# Designing a nanobody against a tetratricopeptide repeat protein

Target, a tetratricopeptide repeat protein from uncultured Methanobrevibacter sp.: MTTDNHLNSFAELDCETTENHSKTAEELLNVENLDFDNTRYLAEILFKLKRYDESIKQLKRALSLSHDDELLTLIGITYFKMGEYETAISIDSRNLNFYLEYISAYDRRGS

Starting nanobody, numbered sequentially along the chain: DVQLQASGGGSVQAGGSLRLSCVASQNLFRGYGLGWYRQVPGSQRERVALIYSFTEDYAGSVEGRFTISRDNAKNSIYLQMNNLKPEDSAVYYCRALRSGEYWGQGTQVTVSS

Backbone model:
Amino acid sequence: MTTDNHLNSFAELDCETTENHSKTAEELLNVENLDFDNTRYLAEILFKLKRYDESIKQLKRALSLSHDDELLTLIGITYFKMGEYETAISIDSRNLNFYLEYISAYDRRGS
Amino acid sequence: DVQLQASGGGSVQAGGSLRLSCVASQNLFRGYGLGWYRQVPGSQRERVALIYSFTEDYAGSVEGRFTISRDNAKNSIYLQMNNLKPEDSAVYYCRALRSGEYWGQGTQVTVSS
């Protein structure tokens, strides 16, 4: 869908951004053997589309291409967004303090 | 070592808006959790908003009213606060977290009814 130069409202920008993200995700998902940077970018796009399970798949793929503690933290955050709290807590201890602060409003198991 | 400087606090009437800014002494693009916290006298600091890479999270009491954002070119994070309530009155602090933690000096927000 082509948008005019005058479409600057927040609602129109949000709709256009979502459509652009969906189009970008489709294009990148069709590319075989994406490199590290594009795999990480695909994960970001999927996260913004709230396609969290697909985003985690791409974050794990990016991690297999090159180790990066940011990716581990993002995987943990994404599991938290999905309500997978025990899985999120199990993520690499190197970023644990930050991640625990992010999710530590509660231990979800502690009843 | 990271130095943070928060600004933009002030007094507003309920329903008003403020934008807080926090400038870092170095690039915080990768690897840092960045956030805003607030504290009223006699209470512990509470998390208001957190940003990490492309993710954001908000305390329930501010969700829908506050927006955290960042500008990597200016080494800055922001907190846009809309529809302010007297309960939002506090000293606001910015924070950067990675393998250690760094705090900015606070900026006072006062919301009168």
């Amino acid at each position: 869908m082509t948008t005019d130069n005058h479409l600057n409202s927040f609602a129109e920008l949000d709709c256009e951004t979502t459509e652009n993200h969906s189009k970008t995700a489709e294009e990148l998902l069709n590319v075989e053997n994406l490199d590290f940077d594009n795999t990480r970018y695909l994960a970001e796009i999927l996260f913004k589309l709230k396609r969290y399970d697909e985003s985690i798949k791409q974050l794990k793929r990016a991690l297999s291409l090159s180790h990066d503690d940011e990716l581990l933290t993002l995987i943990g955050i994404t599991y938290f967004k999905m309500g997978e709290y025990e899985t999120a807590i199990s993520i690499d201890s190197r970023n644990l303090n930050f991640y625990l602060e992010y999710i530590s409003a509660y231990d979800r198991r502690g009843s | 070592d990271v130095q943070l400087q928060a600004s933009g606090g002030g007094s507003v009437q309920a329903g008003g808006s403020l934008r807080l800014s926090c400038v870092a002494s170095q690039n915080l693009f990768r690897g840092y959790g960045l956030g805003w916290y607030r504290q009223v006298p006699g209470s512990q600091r509470e998390r208001v908003a957190l940003i990490y890479s492309f993710t954001e999270d908000y305390a329930g009491s501010v969700e829908g009213r506050f927006t955290i954002s960042r500008d990597n070119a200016k080494n800055s994070i922001y907190l846009q606060m809309n529809n302010l309530k007297p309960e939002d009155s506090a000293v606001y602090y910015c924070r950067a977290l990675r393998s250690g933690e760094y705090w900015g000096q606070g900026t006072q927000v006062t919301v009168s009814s």

All structures here are computed rather than measured, so every effect on binding is a prediction.

## Trial 1

Q: What do Phe54Tyr and Thr55Ala do in the binder's CDR2?

A: Computed binding goes up, and the pair enters the baseline. Tyr54 adds a hydroxyl and keeps the old ring's contacts with target Glu44, Phe47 and Leu74. The smaller Ala55 still meets target Phe47 but loses Ile77. These contacts do not explain the gain.

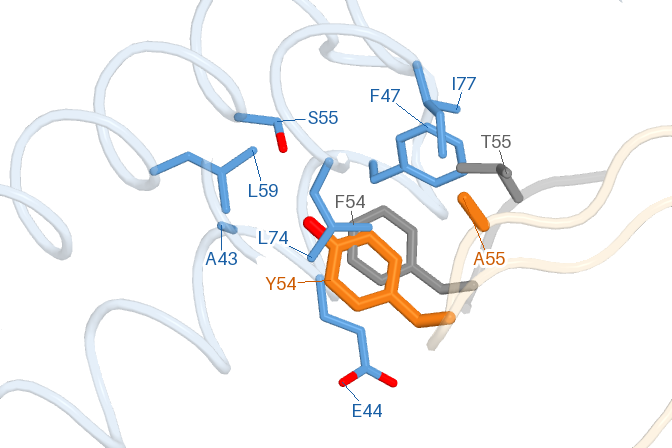
Phe54Tyr and Thr55Ala near target Phe47, Leu74 and Ile77, with old side chains gray, new ones orange and target residues blue. Each close-up shows one of several predicted models, with close polar atoms joined by dashes; only those that persist from model to model count as bonds in the text.

## Trial 2

Q: What follows from Phe29Lys in CDR1 together with Tyr54Glu?

A: The variant ranks far worse, and the model cannot place it reliably. Binder Phe29 had no consistent contact, whereas Tyr54 lay against target Glu44, Phe47 and Leu74. A carboxylate probably suits that partly greasy, partly acidic patch poorly, though Lys29 may also contribute.

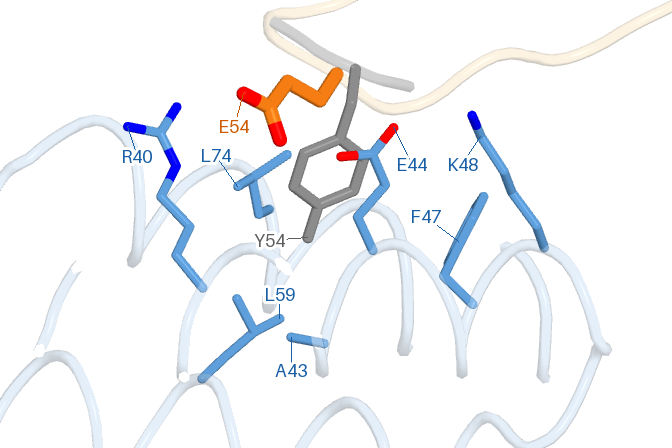
Tyr54Glu beside target Glu44, Phe47 and Leu74.

## Trial 3

Q: How does Tyr54Phe fare alongside Arg98Asn and Ser99Asp in CDR3?

A: Computed binding drops sharply, leaving no trustworthy pose. Binder Arg98 only grazed target Asn95, Ser99 had no lasting partner, and Phe54 fitted the starting interface. The old contacts offer no clear cause, although the CDR3 changes do make that loop more negative.

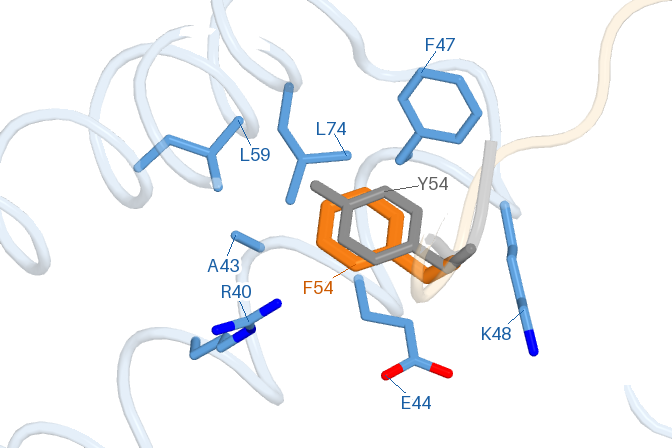
Tyr54Phe near target Glu44, Phe47 and Leu74.

## Trial 4

Q: What happens with Gly31Ala in CDR1 and Tyr54Met?

A: The design is predicted to bind far more weakly, with its placement uncertain. Binder Gly31 hardly reached target Asn95, but alanine could restrict the loop's backbone. Met54 is hydrophobic yet lacks the flat ring that rested on target Phe47 and Leu74. Either change could be responsible.

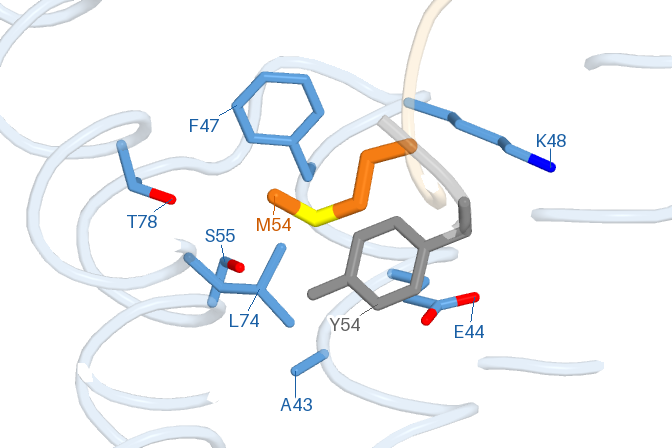
Tyr54Met next to target Glu44, Phe47 and Leu74.

## Trial 5

Q: What comes of combining Gly33Ile, Tyr52Phe, Tyr54Phe and Ser99Asp?

A: The combination is predicted to stabilize the complex and becomes the baseline. In CDR1, where glycine made no regular contact, Ile33 now packs against target Thr73, Ile77, Asn95 and Phe98. Binder Phe52 retains target Glu70, Thr73, Leu74 and Ile77, while Phe54 adds Ala43 and Leu59 to its partners. Binder Asp99 gains a hydrogen bond to target Arg94, backbone to backbone.

The pose also shifts: binder Asp57 settles against target Phe80 and Lys81, framework Glu63 forms a salt bridge with target Lys50, and binder Leu50 leaves target Tyr102. Fuller hydrophobic packing plausibly helps, but no single change can take the credit. Tyr54Phe and Ser99Asp also appeared in trial 3, so their setting seems to matter.

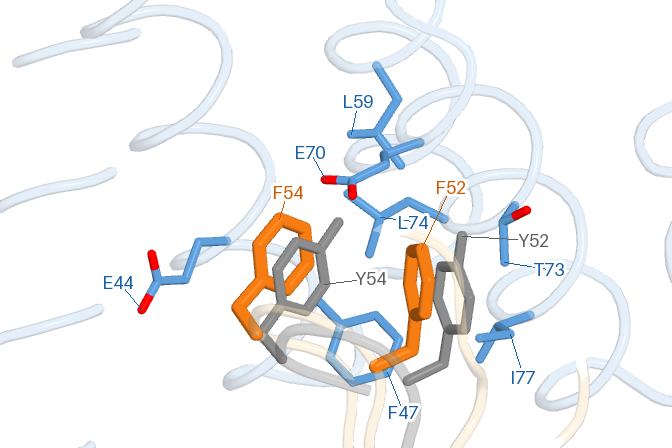
Tyr54Phe and Tyr52Phe against target Phe47, Leu59, Thr73, Leu74 and Ile77.

## Trial 6

Q: Where do Ala55Phe and Arg98Asn leave the design?

A: Computed binding is about the same, so the baseline stays. Binder Phe55 reaches target Ile77 as well as Phe47, and Asn98 removes a positive charge near target Arg94. Binder Tyr37 and Asp57 gain hydrogen bonds to target Glu101 and Tyr102, respectively. However, binder Ile33 loses target Thr73 and Ile77, and Phe54 loses Ala43, so gains and losses may cancel.

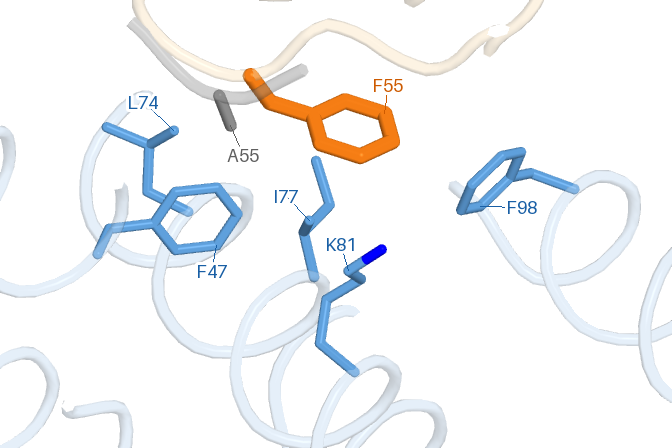
Ala55Phe near target Phe47 and Ile77.

## Trial 7

Q: What is the effect of Ser53Arg in CDR2 with Asp99Tyr?

A: The pair is predicted to destabilize the complex greatly. Binder Ser53 made a hydrogen bond to target Arg40; Arg53 instead brings a like charge near it, although it forms a salt bridge with target Glu70. Binder Tyr99 packs on and hydrogen-bonds to target Arg94, but the link between backbones disappears, along with Asp57's contact with target Phe80. Repulsion and the altered CDR3 contact may outweigh the new bridge.

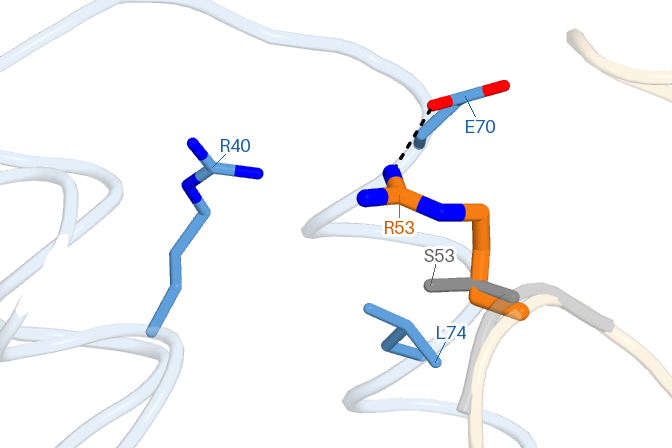
Ser53Arg among target Arg40, Glu70 and Leu74.

## Trial 8

Q: How do Tyr58Gly in CDR2 and Leu97Arg in CDR3 perform?

A: They rank far worse, and no dependable pose emerges. Binder Leu97 sat against target Asn95 and Phe98, so arginine would bring charge to a hydrophobic contact near target Arg94. Binder Tyr58 only brushed target Lys81, but glycine there might loosen the nanobody's own structure.

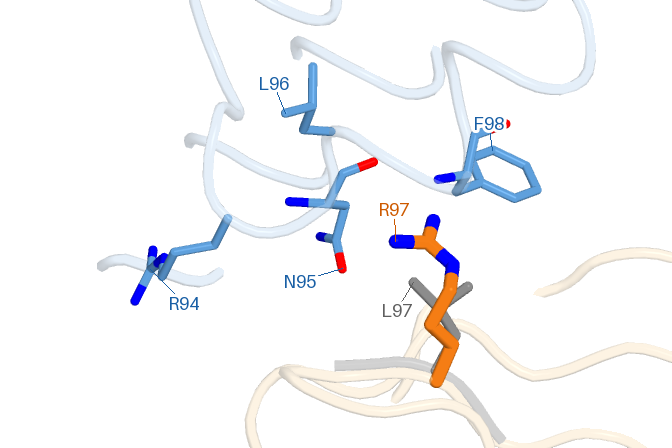
Leu97Arg near target Arg94, Asn95 and Phe98, with the variant laid onto the baseline pose.

## Trial 9

Q: What about Leu50Phe, Phe52Leu and Tyr58Lys in CDR2, plus Glu101Gln in CDR3?

A: Computed binding goes down steeply, and the docking becomes uncertain. Binder Leu50 fitted against target Phe80 and Phe98, where a ring could crowd, while Leu52 offers less surface to target Thr73, Leu74 and Ile77. Binder Lys58 may bring positive charge near target Lys81. Any relief from neutralizing binder Glu101, close to the target's own Glu101, is not enough.

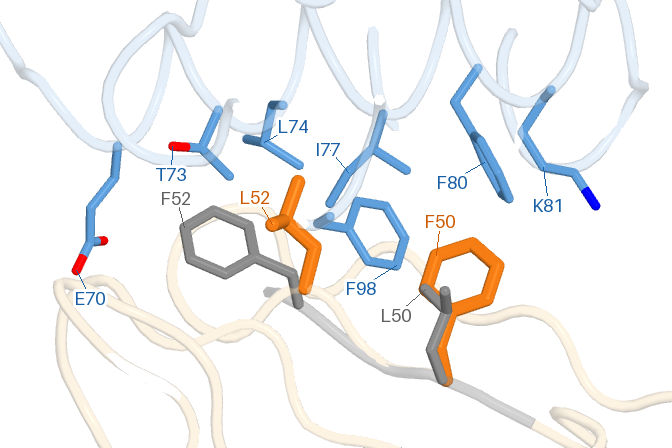
Phe52Leu and Leu50Phe near target Leu74, Ile77, Phe80 and Phe98, with the variant overlaid on the baseline pose.

## Trial 10

Q: What results from Phe29Tyr, Arg30Tyr, Phe54Leu and Leu97Ile?

A: Predicted binding is much weaker, without a convincing pose. Binder Arg30 formed salt bridges with target Asp68 and Glu70, which tyrosine cannot replace. Leu54 gives up the ring beside target Phe47, and Ile97 reshapes a side chain resting on target Phe98. Binder Phe29 merely skimmed target Glu70, making it a less likely cause.

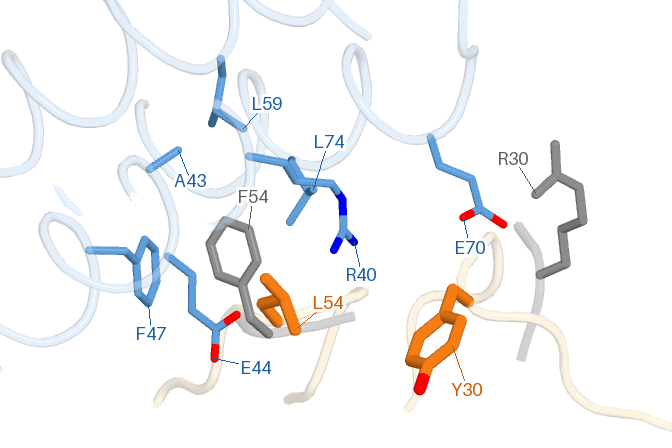
Phe54Leu and Arg30Tyr near target Phe47, Glu70 and Leu74, with the variant superimposed on the baseline pose.

## Trial 11

Q: How does the design respond to Phe52Ile and Asp99Ser?

A: It ranks far worse. Binder Ile52 keeps target Glu70, Thr73 and Ile77 but no longer reaches Leu74. Ser99 loses the backbone hydrogen bond to target Arg94, and binder Leu97 slips off target Asn95. Thinner contact in both CDR2 and CDR3 probably accounts for the drop.

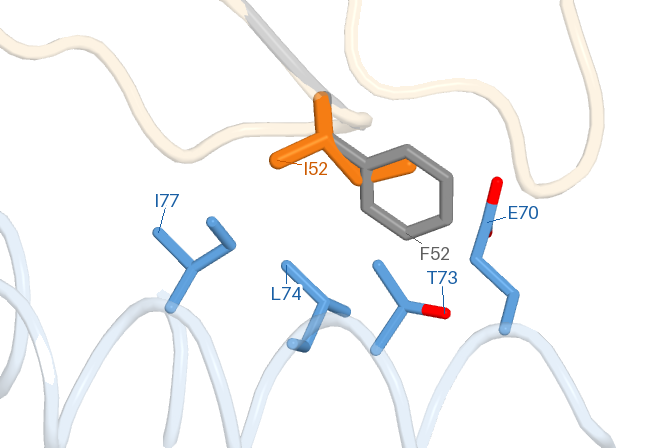
Phe52Ile beside target Glu70, Thr73, Leu74 and Ile77.

## Trial 12

Q: What do Phe29Tyr, Gly31Lys and Glu101Asp bring?

A: The design is predicted to bind more tightly, and all three join the baseline. Binder positions 29 and 31 lose their faint contact with target Glu70, and the shorter Asp101 remains near the like charge of target Glu101. Binder Arg98 now packs against target Arg94, while Asp57 leaves target Phe80. These small shifts do not clearly explain the improvement.

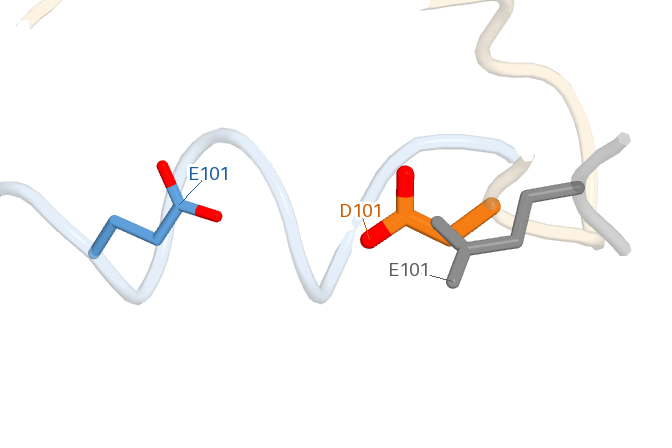
The binder's Glu101Asp near the target's Glu101.

## Trial 13

Q: What happens when CDR2 takes Ala55Met and Asp57Gln?

A: Computed binding falls a long way, and the model finds no reliable arrangement. Neutral Gln57 cannot keep the binder's salt bridge to target Lys81, a plausible cost. Met55 adds bulk beside target Phe47, but phenylalanine was tolerated there in trial 6, so size alone is an unlikely explanation.

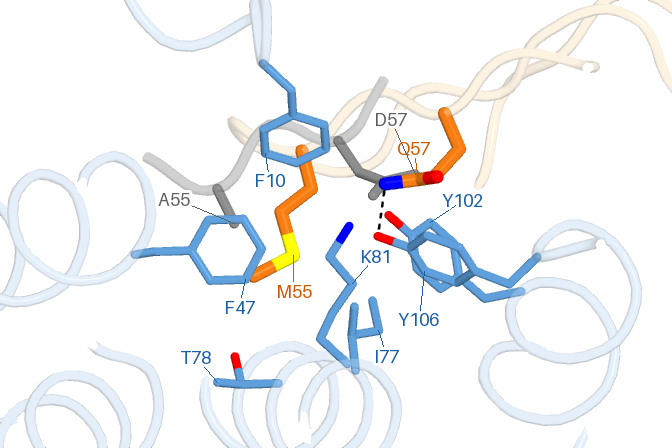
Ala55Met and Asp57Gln near target Phe47, Ile77 and Lys81.

## Trial 14

Q: How do Leu50Ile, Ser53Tyr and Ala55Val play out?

A: They are predicted to destabilize the complex strongly. The pose moves, and binder Ile50 trades target Phe80 and Phe98 for Tyr99, Tyr102 and Ile103. Binder Tyr53 adds target Glu70, and Val55 adds Ile77 and Tyr99. Meanwhile, binder Ile33 exchanges target Thr73, Ile77 and Asn95 for Phe98 and Tyr102. The new contacts seem a poor substitute for the earlier fit.

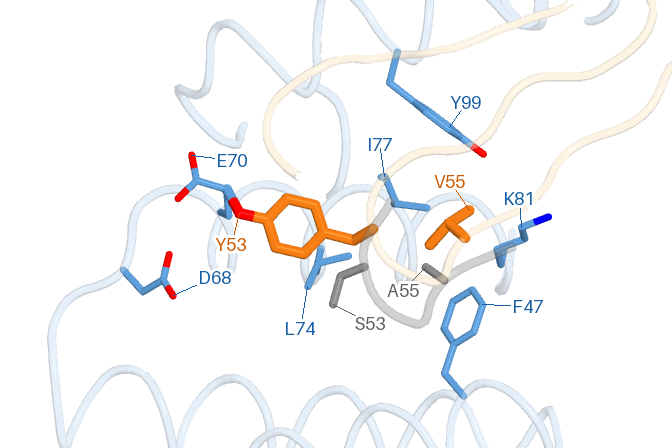
Ala55Val and Ser53Tyr near target Phe47, Glu70, Leu74, Ile77 and Tyr99.

## Trial 15

Q: What is the outcome of Phe54Leu with Arg98Thr?

A: The variant ranks much worse and cannot be positioned with confidence. Binder Phe54 covered target Glu44, Phe47, Leu59 and Leu74, a patch leucine may fill less well. Thr98 removes a like charge near target Arg94, but also the long side chain that lay against it. Either loss could matter.

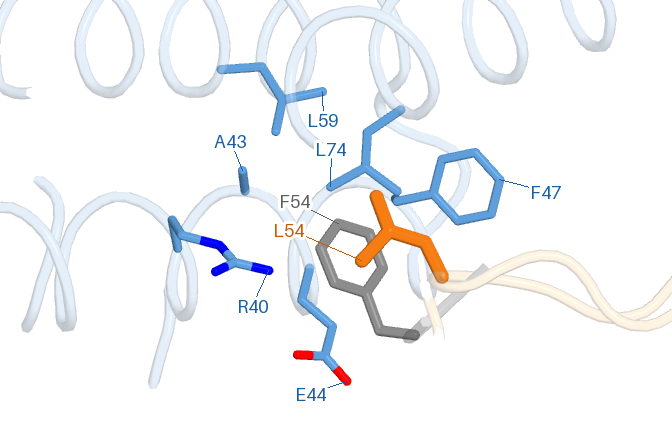
Phe54Leu among target Glu44, Phe47, Leu59 and Leu74.

## Trial 16

Q: What do Phe52Arg and Arg98Phe do together?

A: Computed binding goes down heavily, with no credible pose. Binder Arg52 might reach target Glu70, but it would put charge where a ring covered target Leu74 and Ile77, which is probably costly. Binder Phe98 replaces the arginine resting on target Arg94, and its share is unknown.

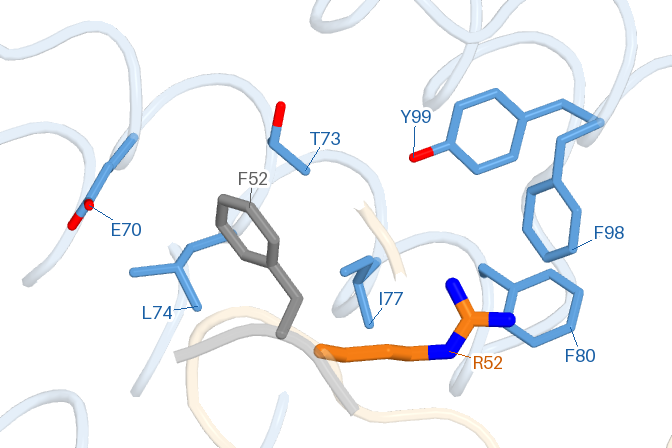
Phe52Arg near target Glu70, Leu74 and Ile77, with the variant placed on the baseline pose.

## The final design and what the target favors

The best design comes from trial 12: DVQLQASGGGSVQAGGSLRLSCVASQNLYRKYILGWYRQVPGSQRERVALIFSFAEDYAGSVEGRFTISRDNAKNSIYLQMNNLKPEDSAVYYCRALRDGDYWGQGTQVTVSS

It ranks far better than the start, with a confidently predicted interface. It carries Phe29Tyr, Gly31Lys, Gly33Ile, Tyr52Phe, Thr55Ala, Ser99Asp and Glu101Asp, while position 54 is phenylalanine again.

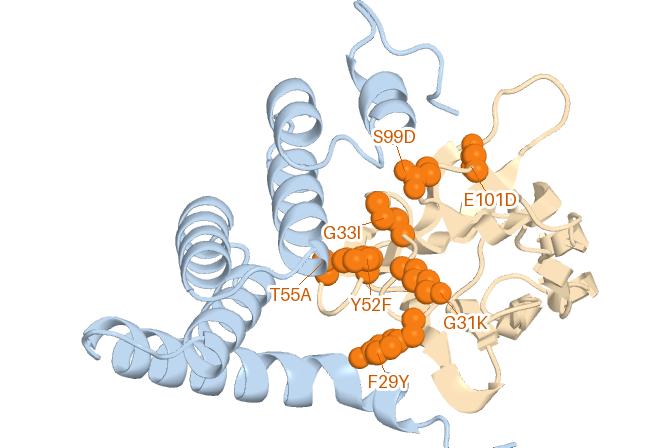
The final complex, with the target pale blue, the binder pale orange and side chains that differ from the start as orange spheres.

The predictions favor a hydrophobic center, with aromatic rings at binder positions 52 and 54 covering target Phe47, Leu59, Leu74 and Ile77. Around them, binder Ile33 meets target Thr73 and Ile77, while Leu50 and Leu97 meet target Phe98. Position 55 accepts alanine or, in one combination, phenylalanine.

At the rim, they favor complementary charges: binder Arg30, Asp57, Glu63, Arg95 and Asp99 pair with target Glu70, Lys81, Lys50, Glu101 and Arg94, respectively.

Since changes always came in groups, the cautions are inferences. The predictions argue against nonaromatic residues at binder positions 52 and 54, bulky ones at 53, charge in the hydrophobic center, and removing the salt bridges at 30 and 57.